# Fitting an antibody to a VOC domain-containing protein

Let's begin with a glutamine. It sits on a strand of our target, a VOC domain-containing protein, where both chains of an antibody Fv reach it.

Here is the target: MSTSSKVVAWFEIPSVDFDRAVRFYEAALDVKLNVQEIGGQPIAVFGYEEPATGGAIVHSPSMTPTGDGVLVYLNAQPNVDATLARVEKAGGKTDGPVIKLPQDIGYIAFFTDTEGNRLGLHSRTNG

Here is the starting binder: VH: QVQLKESGPGILQPSQTLSLTCSFSGFSMNSRSFSISWIRQPSGKGLEWLAHINWKDKKHYNPSLKSRLKISKDTSNNQVFLKITSVDTADTATYYCVQLAQGYWGQGTSVTVSS VL: DIVLTQSPGSLAVSLGQRATISCRASESSPFEFIIFFHWYQQKPGQPPKLLIYRASLRISGIPDRFSGSGSRTDFTLTINPVEADDVATYYCQQSSGDTVTFGAGTKLEIK

Co-folded model of the target and the binder:
């Protein structure tokens, strides 16, 4: 059996307004997040199955949203344009055009979420 | 900005019910990040978590004290309440209202149960 | 319920030296990637102040001489170098799904 070589094991998206961030990502990605509270501390977990990478929206006194941080590309299959349309409708901002990458790599785009984080999107198809 | 302020009776007698109020501002009780805890500290001693309540009115209590504790909230007035029944001198402490997720603590209210 | 065993109960450290405070939990927190373990500093007459979040992340404004480490059940707060302003009681805290637990505290003094 081949060994998984995924580079990202887990990612976290910081929020200033936790409820706003959860609403944004649920609408933009057309998903439901698993919102939990651990000892009074909220976390919203993205659904995933192995070998996919999981992650969460967090509300932390030690993490501040920034547009200048690490750039994580979220899965926008099958259609980056549709995801961007939902991003704009949900209160995010598109940062530039959709870019078609060479060969069969697919399509990428960028956006700023409601908290001020900058993220990427990727899909292999766009339609 | 977040502010938390505790109020209580100051002094009460054994067997009475201690009623505490946390008044706060700077966050919404309807937010899925809302949670308020009560924590107490006897003079010169450690911290003891008592209870917390979240936005869905879900409540958790310190198991050793659960039978004597009631936590509740009033969304209309941005308040959280704690009641402790059948107090005795061991309940003498400073009581804190705490938003643990962000580390916000009130200044505390002193309660003395006099014999 | 989770029991936090904090040691030592007190320590005296010379200015400029290292202080090490240990906290051991009776069981791990519920998430592998997120550690619901924190450190607080409390000076007399004041409420506790959050110092280290999630075992190792300093809160904004906390000097680099404070550091936290550990995982699962064994956690350490290190103060290096110790300064006069660090005289306080330090508490560890862990959250589980239903409860919150504090260690008994460690009183730091300058000798």
């Amino acid at each position: 059996m081949s060994t998984s070589s995924k580079v990202v094991a887990w990612f976290e998206i910081p929020s200033v307004d936790f409820d706003r961030a959860v609403r944004f990502y649920e609408a933009a990605l057309d998903v439901k997040l698993n919102v939990q509270e651990i000892g009074g501390q909220p976390i919203a977990v993205f659904g995933y199955e192995e070998p996919a990478t999981g992650g969460a929206i967090v509300h932390s006194p030690s993490m501040t949203p920034t547009g200048d941080g690490v750039l994580v590309y979220l899965n926008a299959q099958p259609n980056v344009d549709a995801t961007l349309a939902r991003v704009e409708k949900a209160g995010g901002k598109t940062d530039g055009p959709v870019i078609k990458l060479p060969q069969d790599i697919g399509y990428i785009a960028f956006f700023t979420d409601t908290e001020g984080n900058r993220l990427g999107l990727h899909s292999r198809t766009n339609g | 900005q977040v502010q938390l302020k505790e109020s209580g009776p100051g002094i009460l007698q054994p067997s009475q019910t201690l009623s505490l109020t946390c008044s706060f501002s700077g966050f919404s009780m309807n937010s899925r990040s809302f949670s308020i805890s009560w924590i107490r500290q006897p003079s010169g001693k450690g911290l003891e978590w008592l209870a917390h309540i979240n936005w869905k009115d879900k409540k958790h209590y310190n198991p050793s004290l659960k039978s004597r504790l009631k936590i509740s909230k009033d969304t209309s007035n941005n308040q959280v309440f704690l009641k402790i029944t059948s107090v005795d001198t061991a309940d003498t402490a400073t009581y804190y209202c705490v938003q643990l997720a962000q580390g916000y603590w009130g200044q505390g209210t002193s309660v003395t149960v006099s014999s | 319920d989770i029991v936090l065993t904090q040691s030592p109960g007190s320590l005296a450290v010379s200015l400029g030296q290292r202080a090490t405070i240990s906290c051991r939990a009776s069981e791990s927190s519920p998430f592998e990637f997120i550690i619901f373990f924190h450190w607080y500093q409390q000076k007399p007459g004041q409420p506790p102040k959050l110092l280290i979040y999630r075992a190792s992340l300093r809160i904004s404004g906390i000097p680099d001489r404070f550091s936290g480490s550990g995982s699962r059940t064994d956690f350490t707060l290190t103060i290096n170098p110790v300064e006069a302003d660090d005289v306080a009681t330090y508490y560890c805290q862990q959250s589980s799904g239903d409860t919150v637990t504090f260690g008994a505290g460690t009183k730091l003094e300058i000798k």

Every structure and binding effect you will meet is computed, not observed. Numbering runs sequentially along each chain. Binder residues are marked heavy or light; bare ones, like our glutamine, Q41, are the target's. Each step modifies the running best.

## Heavy S33T + heavy Q102R + light S96D

Heavy S33 rests against F18 and P42, heavy Q102 hydrogen-bonds to H59 and touches P61, and light S96 has no steady partner. The predicted result is essentially no change.

The threonine adds H59, the arginine keeps only H59, and the aspartate grazes I38 and G39. Gains and losses may cancel.

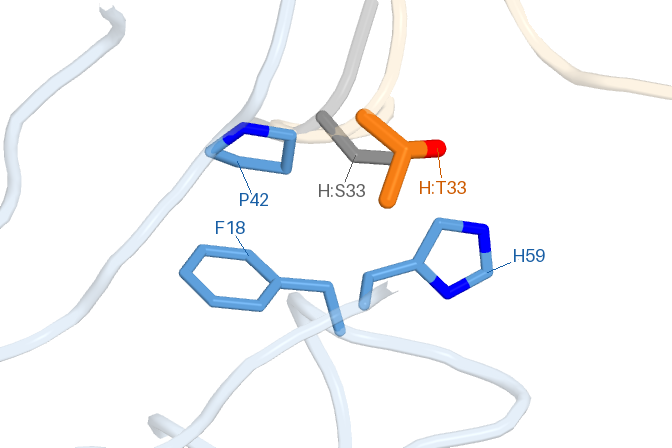
Heavy S33T beside F18, P42 and H59, with the old side chain gray, the new one orange and target residues blue. These views use one predicted model apiece and draw its polar contacts as dashes; only those that persist from model to model count as bonds in the text.

## Heavy R32N + light Y53R

Heavy R32, in CDR-H1, lies along helical F18 and V22 and forms a salt bridge with D19. Framework light Y53 covers Q41 and loop residues S60 to S62. Relative to the running best, predicted binding is far weaker.

No reliable structure emerges. Losing the salt bridge may matter, but either swap could be responsible.

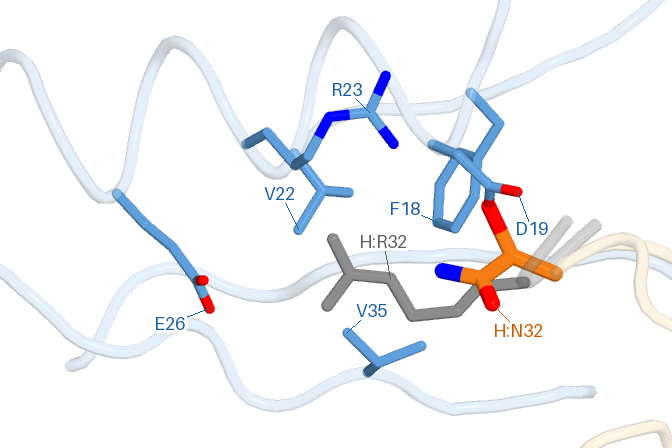
Heavy R32N with F18, D19, V22 and their neighbours.

## Heavy A101E + light H38S

Heavy A101 touches Q41, and light H38 hydrogen-bonds to it. The computed verdict is a badly impaired binder.

Again the complex is uncertain. Perhaps glutamate crowds Q41 while serine falls short of it.

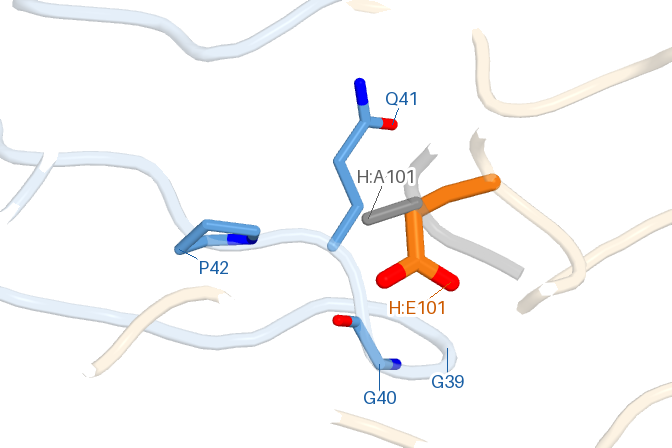
Heavy A101E near G39, G40, Q41 and P42.

## Heavy Q102L + light F33Y

We return to heavy Q102, in CDR-H3 against H59 and P61, and to light F33, in CDR-L1 against A9 and W10. What follows is a predicted improvement, and we carry both swaps forward.

Leucine gives up the hydrogen bonds but spans H59, S60 and P61, plausibly suiting the two rings. Tyrosine keeps the same partners. We cannot divide the credit.

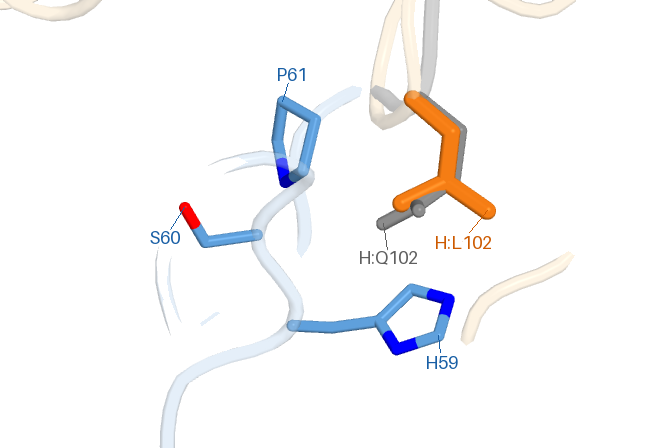
Heavy Q102L against H59, S60 and P61.

## Heavy R32L + heavy S33D + heavy L102I

Heavy R32 and S33 share F18, the arginine also pairing with D19, while heavy L102 covers H59 to P61. These swaps make the modelled interaction much weaker.

Leucine retains only F18, aspartate merely brushes H59, and isoleucine holds H59 alone. The lost salt bridge and thinner packing probably both hurt.

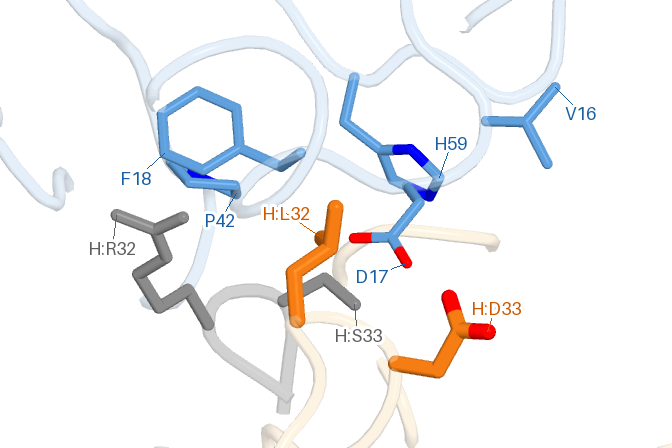
Heavy R32L + heavy S33D near D17, F18, P42 and H59, with the old binder overlaid on the new pose.

## Heavy L102G + light R54Y + light S95L

Heavy L102 covers the H59 loop, light R54 forms a salt bridge with E12, and light S95 touches I38. Our predicted verdict is a poorer binder.

Tyrosine hydrogen-bonds to Q41 and the H59 backbone, and leucine reaches I38 and Q41. These apparently cannot repay the lost charge pair and a glycine that hardly meets the loop.

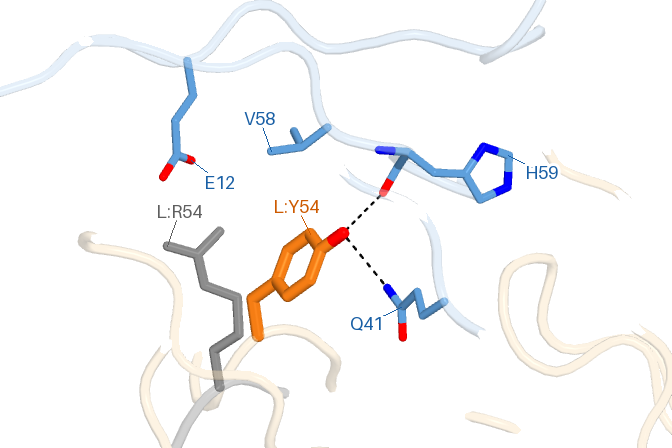
Light R54Y with E12, Q41, V58 and H59.

## Heavy R32K + light S95T + light S96P

Heavy R32 holds the helix, light S95 touches I38, and light S96 now shares a backbone hydrogen bond with G39. The expected consequence is weaker binding.

Lysine keeps F18 and D19 but loses V22 and the salt bridge, so charge alone may not suffice. Threonine shifts to G39, and proline, lacking a backbone NH, loses steady contact.

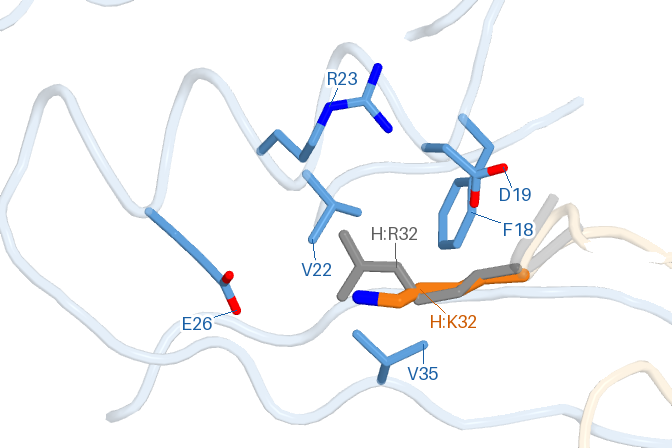
Heavy R32K near F18, D19, V22 and R23.

## Heavy S31T + heavy S33T + light Y33F

Heavy S31 grazes D19, heavy S33 meets F18 and P42, and light Y33 meets A9 and W10. Against the running best, the computed interaction weakens.

Heavy T31 has no steady partner, heavy T33 loses P42, and phenylalanine keeps both neighbours. These small changes leave the cause unclear.

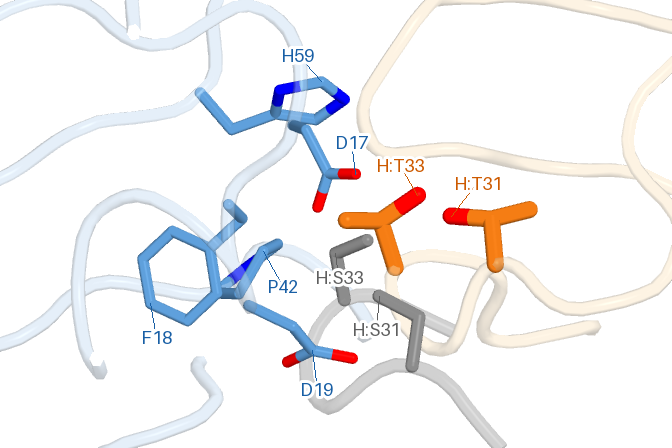
Heavy S31T + heavy S33T near D17, F18, D19 and P42.

## Heavy S31K + heavy L102Q + light Y33F

Heavy S31 skims D19, heavy L102 lies on the H59 loop, and light Y33 sits by A9 and W10. The verdict is a roughly equivalent binder, by prediction.

Glutamine again hydrogen-bonds to H59, and phenylalanine keeps its partners. This is the starting design plus a lysine, whose new salt bridge with D17 may offset the reversions despite nearby R23.

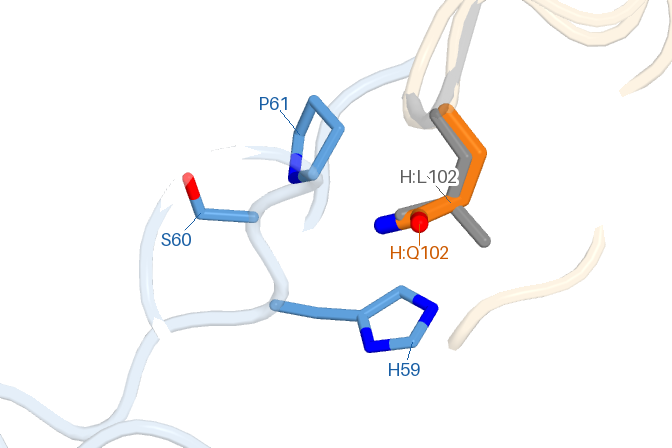
Heavy L102Q beside H59, S60 and P61.

## Heavy L102E + light Y33F

Again we replace heavy L102, on H59 to P61, and light Y33, on A9 and W10. What follows is a steep predicted loss.

Glutamate hydrogen-bonds to H59 but leaves S60 and P61. Phenylalanine keeps its contacts, though light F31 loses I43 and V45. Only the glutamate distinguishes this from the starting design, suggesting that negative charge fits poorly here.

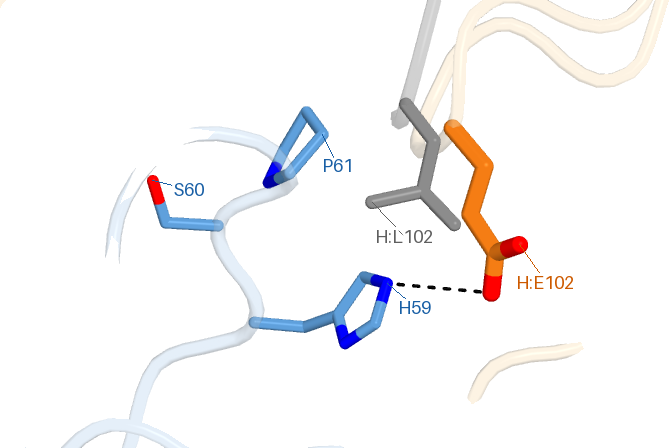
Heavy L102E beside H59, S60 and P61.

## Light Y33I + light F36H

Light Y33 touches A9 and W10, while light F36 lies against I38 and Q41. The pair makes modelled binding far weaker.

Isoleucine keeps only W10, histidine only I38, and light F31 loses Q36, I43 and V45. The aromatic rings of CDR-L1 may support one another.

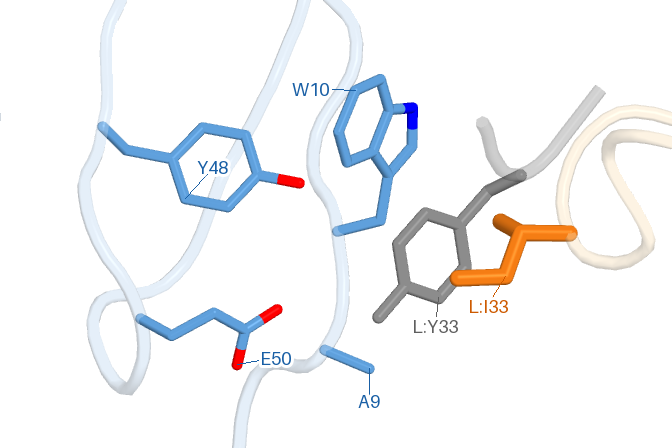
Light Y33I with A9, W10, Y48 and E50.

## Heavy S31K + heavy S35W + light F31Y

Heavy S31 brushes D19, heavy S35 hydrogen-bonds to E37 and touches G40, and light F31 spans Q36, I38, I43 and V45. The computed verdict is severe impairment.

Lysine again pairs with D17. Tryptophan meets E37 and G40, but heavy S35 and N54 both lose their bonds to E37, and tyrosine retains only I38. Since lysine was tolerated earlier, suspicion falls on the added bulk and the hydroxyl.

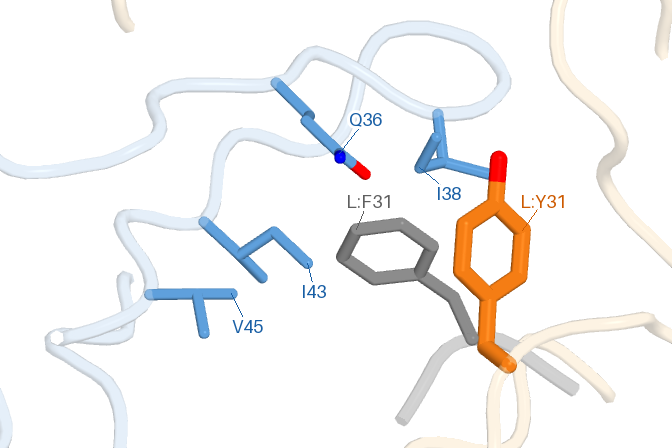
Light F31Y among Q36, I38, I43 and V45.

## Light Y53S + light S96N + light V100T

Light Y53 hydrogen-bonds to Q41 and covers S60 and P61. In CDR-L3, light S96 and V100 both meet G39. Binding is predicted to strengthen, and this becomes the running best.

Serine hydrogen-bonds to S62, while asparagine and threonine only skim the target. Elsewhere, heavy H52 gains E37, light F36 gains I43 and light I59 gains S62, as heavy S35 lets go. Smaller bulk at light 53 may let the interface resettle, though no swap is isolated.

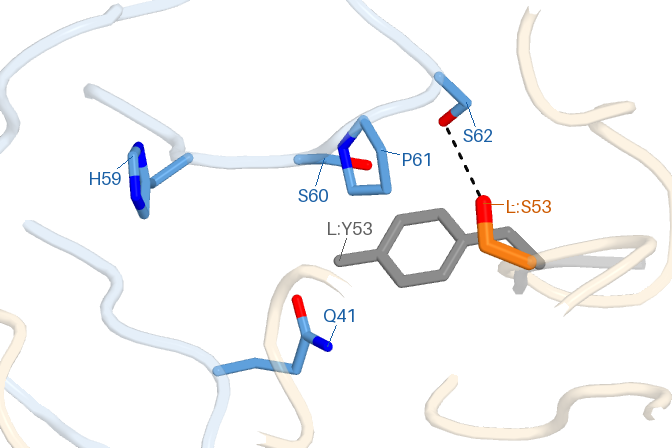
Light Y53S near Q41, S60, P61 and S62.

## Heavy N54H + light I34K + light F36Y

Heavy N54 hydrogen-bonds to E37, light I34 touches E12 and I43, and light F36 covers I38, Q41 and I43. Together the swaps greatly weaken the expected interaction.

We get no trustworthy structure. Possibly a charge and a hydroxyl are unwelcome against the target's isoleucines.

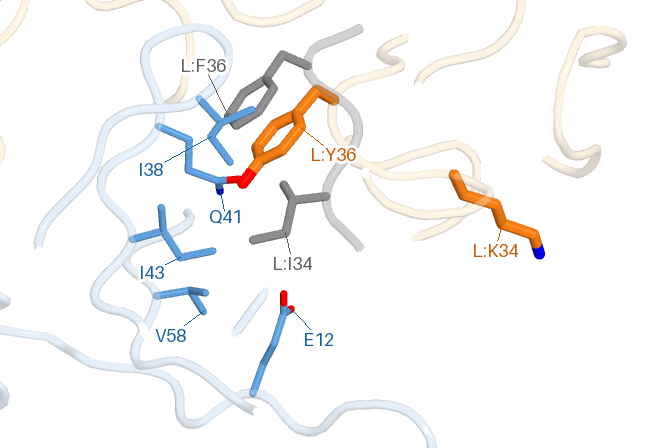
Light I34K + light F36Y near E12, I38, Q41 and I43.

## Light Y33W + light S53Q + light L57P

Light Y33 meets A9 and W10, light S53 hydrogen-bonds to S62, and light L57 grazes S62. The predicted verdict is a much poorer binder.

Tryptophan and proline keep those contacts, while glutamine moves to S60 and P61. Light E32 loses W10 and Y48, and light F31 loses Q36, so the larger ring may displace its neighbours.

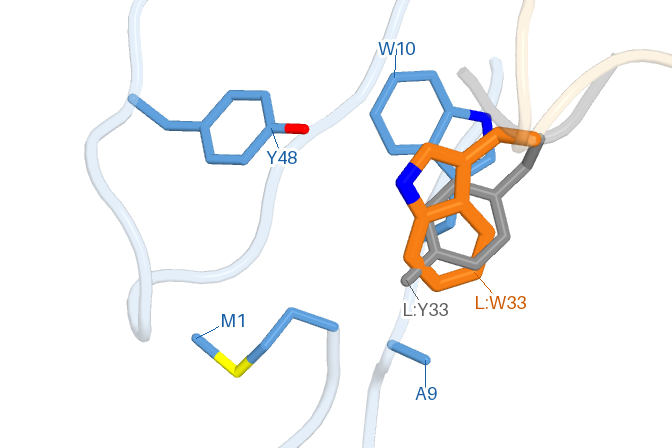
Light Y33W with M1, A9, W10 and Y48.

## What this target wants

The overall best carries heavy Q102L + light F33Y + light Y53S + light S96N + light V100T. It is predicted to bind far better than the start, with a confidently modelled interface.

Here is its sequence: VH: QVQLKESGPGILQPSQTLSLTCSFSGFSMNSRSFSISWIRQPSGKGLEWLAHINWKDKKHYNPSLKSRLKISKDTSNNQVFLKITSVDTADTATYYCVQLALGYWGQGTSVTVSS VL: DIVLTQSPGSLAVSLGQRATISCRASESSPFEYIIFFHWYQQKPGQPPKLLISRASLRISGIPDRFSGSGSRTDFTLTINPVEADDVATYYCQQSNGDTTTFGAGTKLEIK

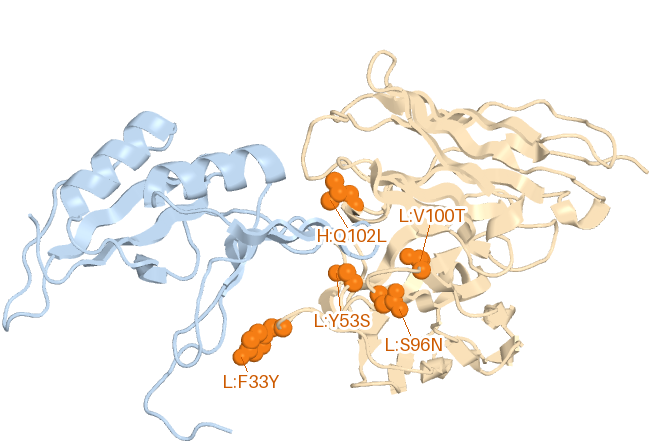
The final complex, with the target pale blue, the binder pale orange and changed side chains as orange spheres.

Most swaps came in groups, so take these preferences as inferences. The predictions favor arginines at heavy 32 and light 54, pairing with D19 and E12. They favor nonpolar light F31, I34 and F36 over the patch formed by I38, I43 and V45, and tyrosine at light 33 beside W10.

Keep heavy A101 small against Q41, and heavy H52 and N54 available to hydrogen-bond with E37. For the loop from H59 to S62, the models like leucine at heavy 102, with glutamine a reasonable alternative, and serine at light 53.

They discourage acidic residues at heavy 101 and 102, tryptophan at heavy 35 or light 33, and polar groups over the isoleucine patch.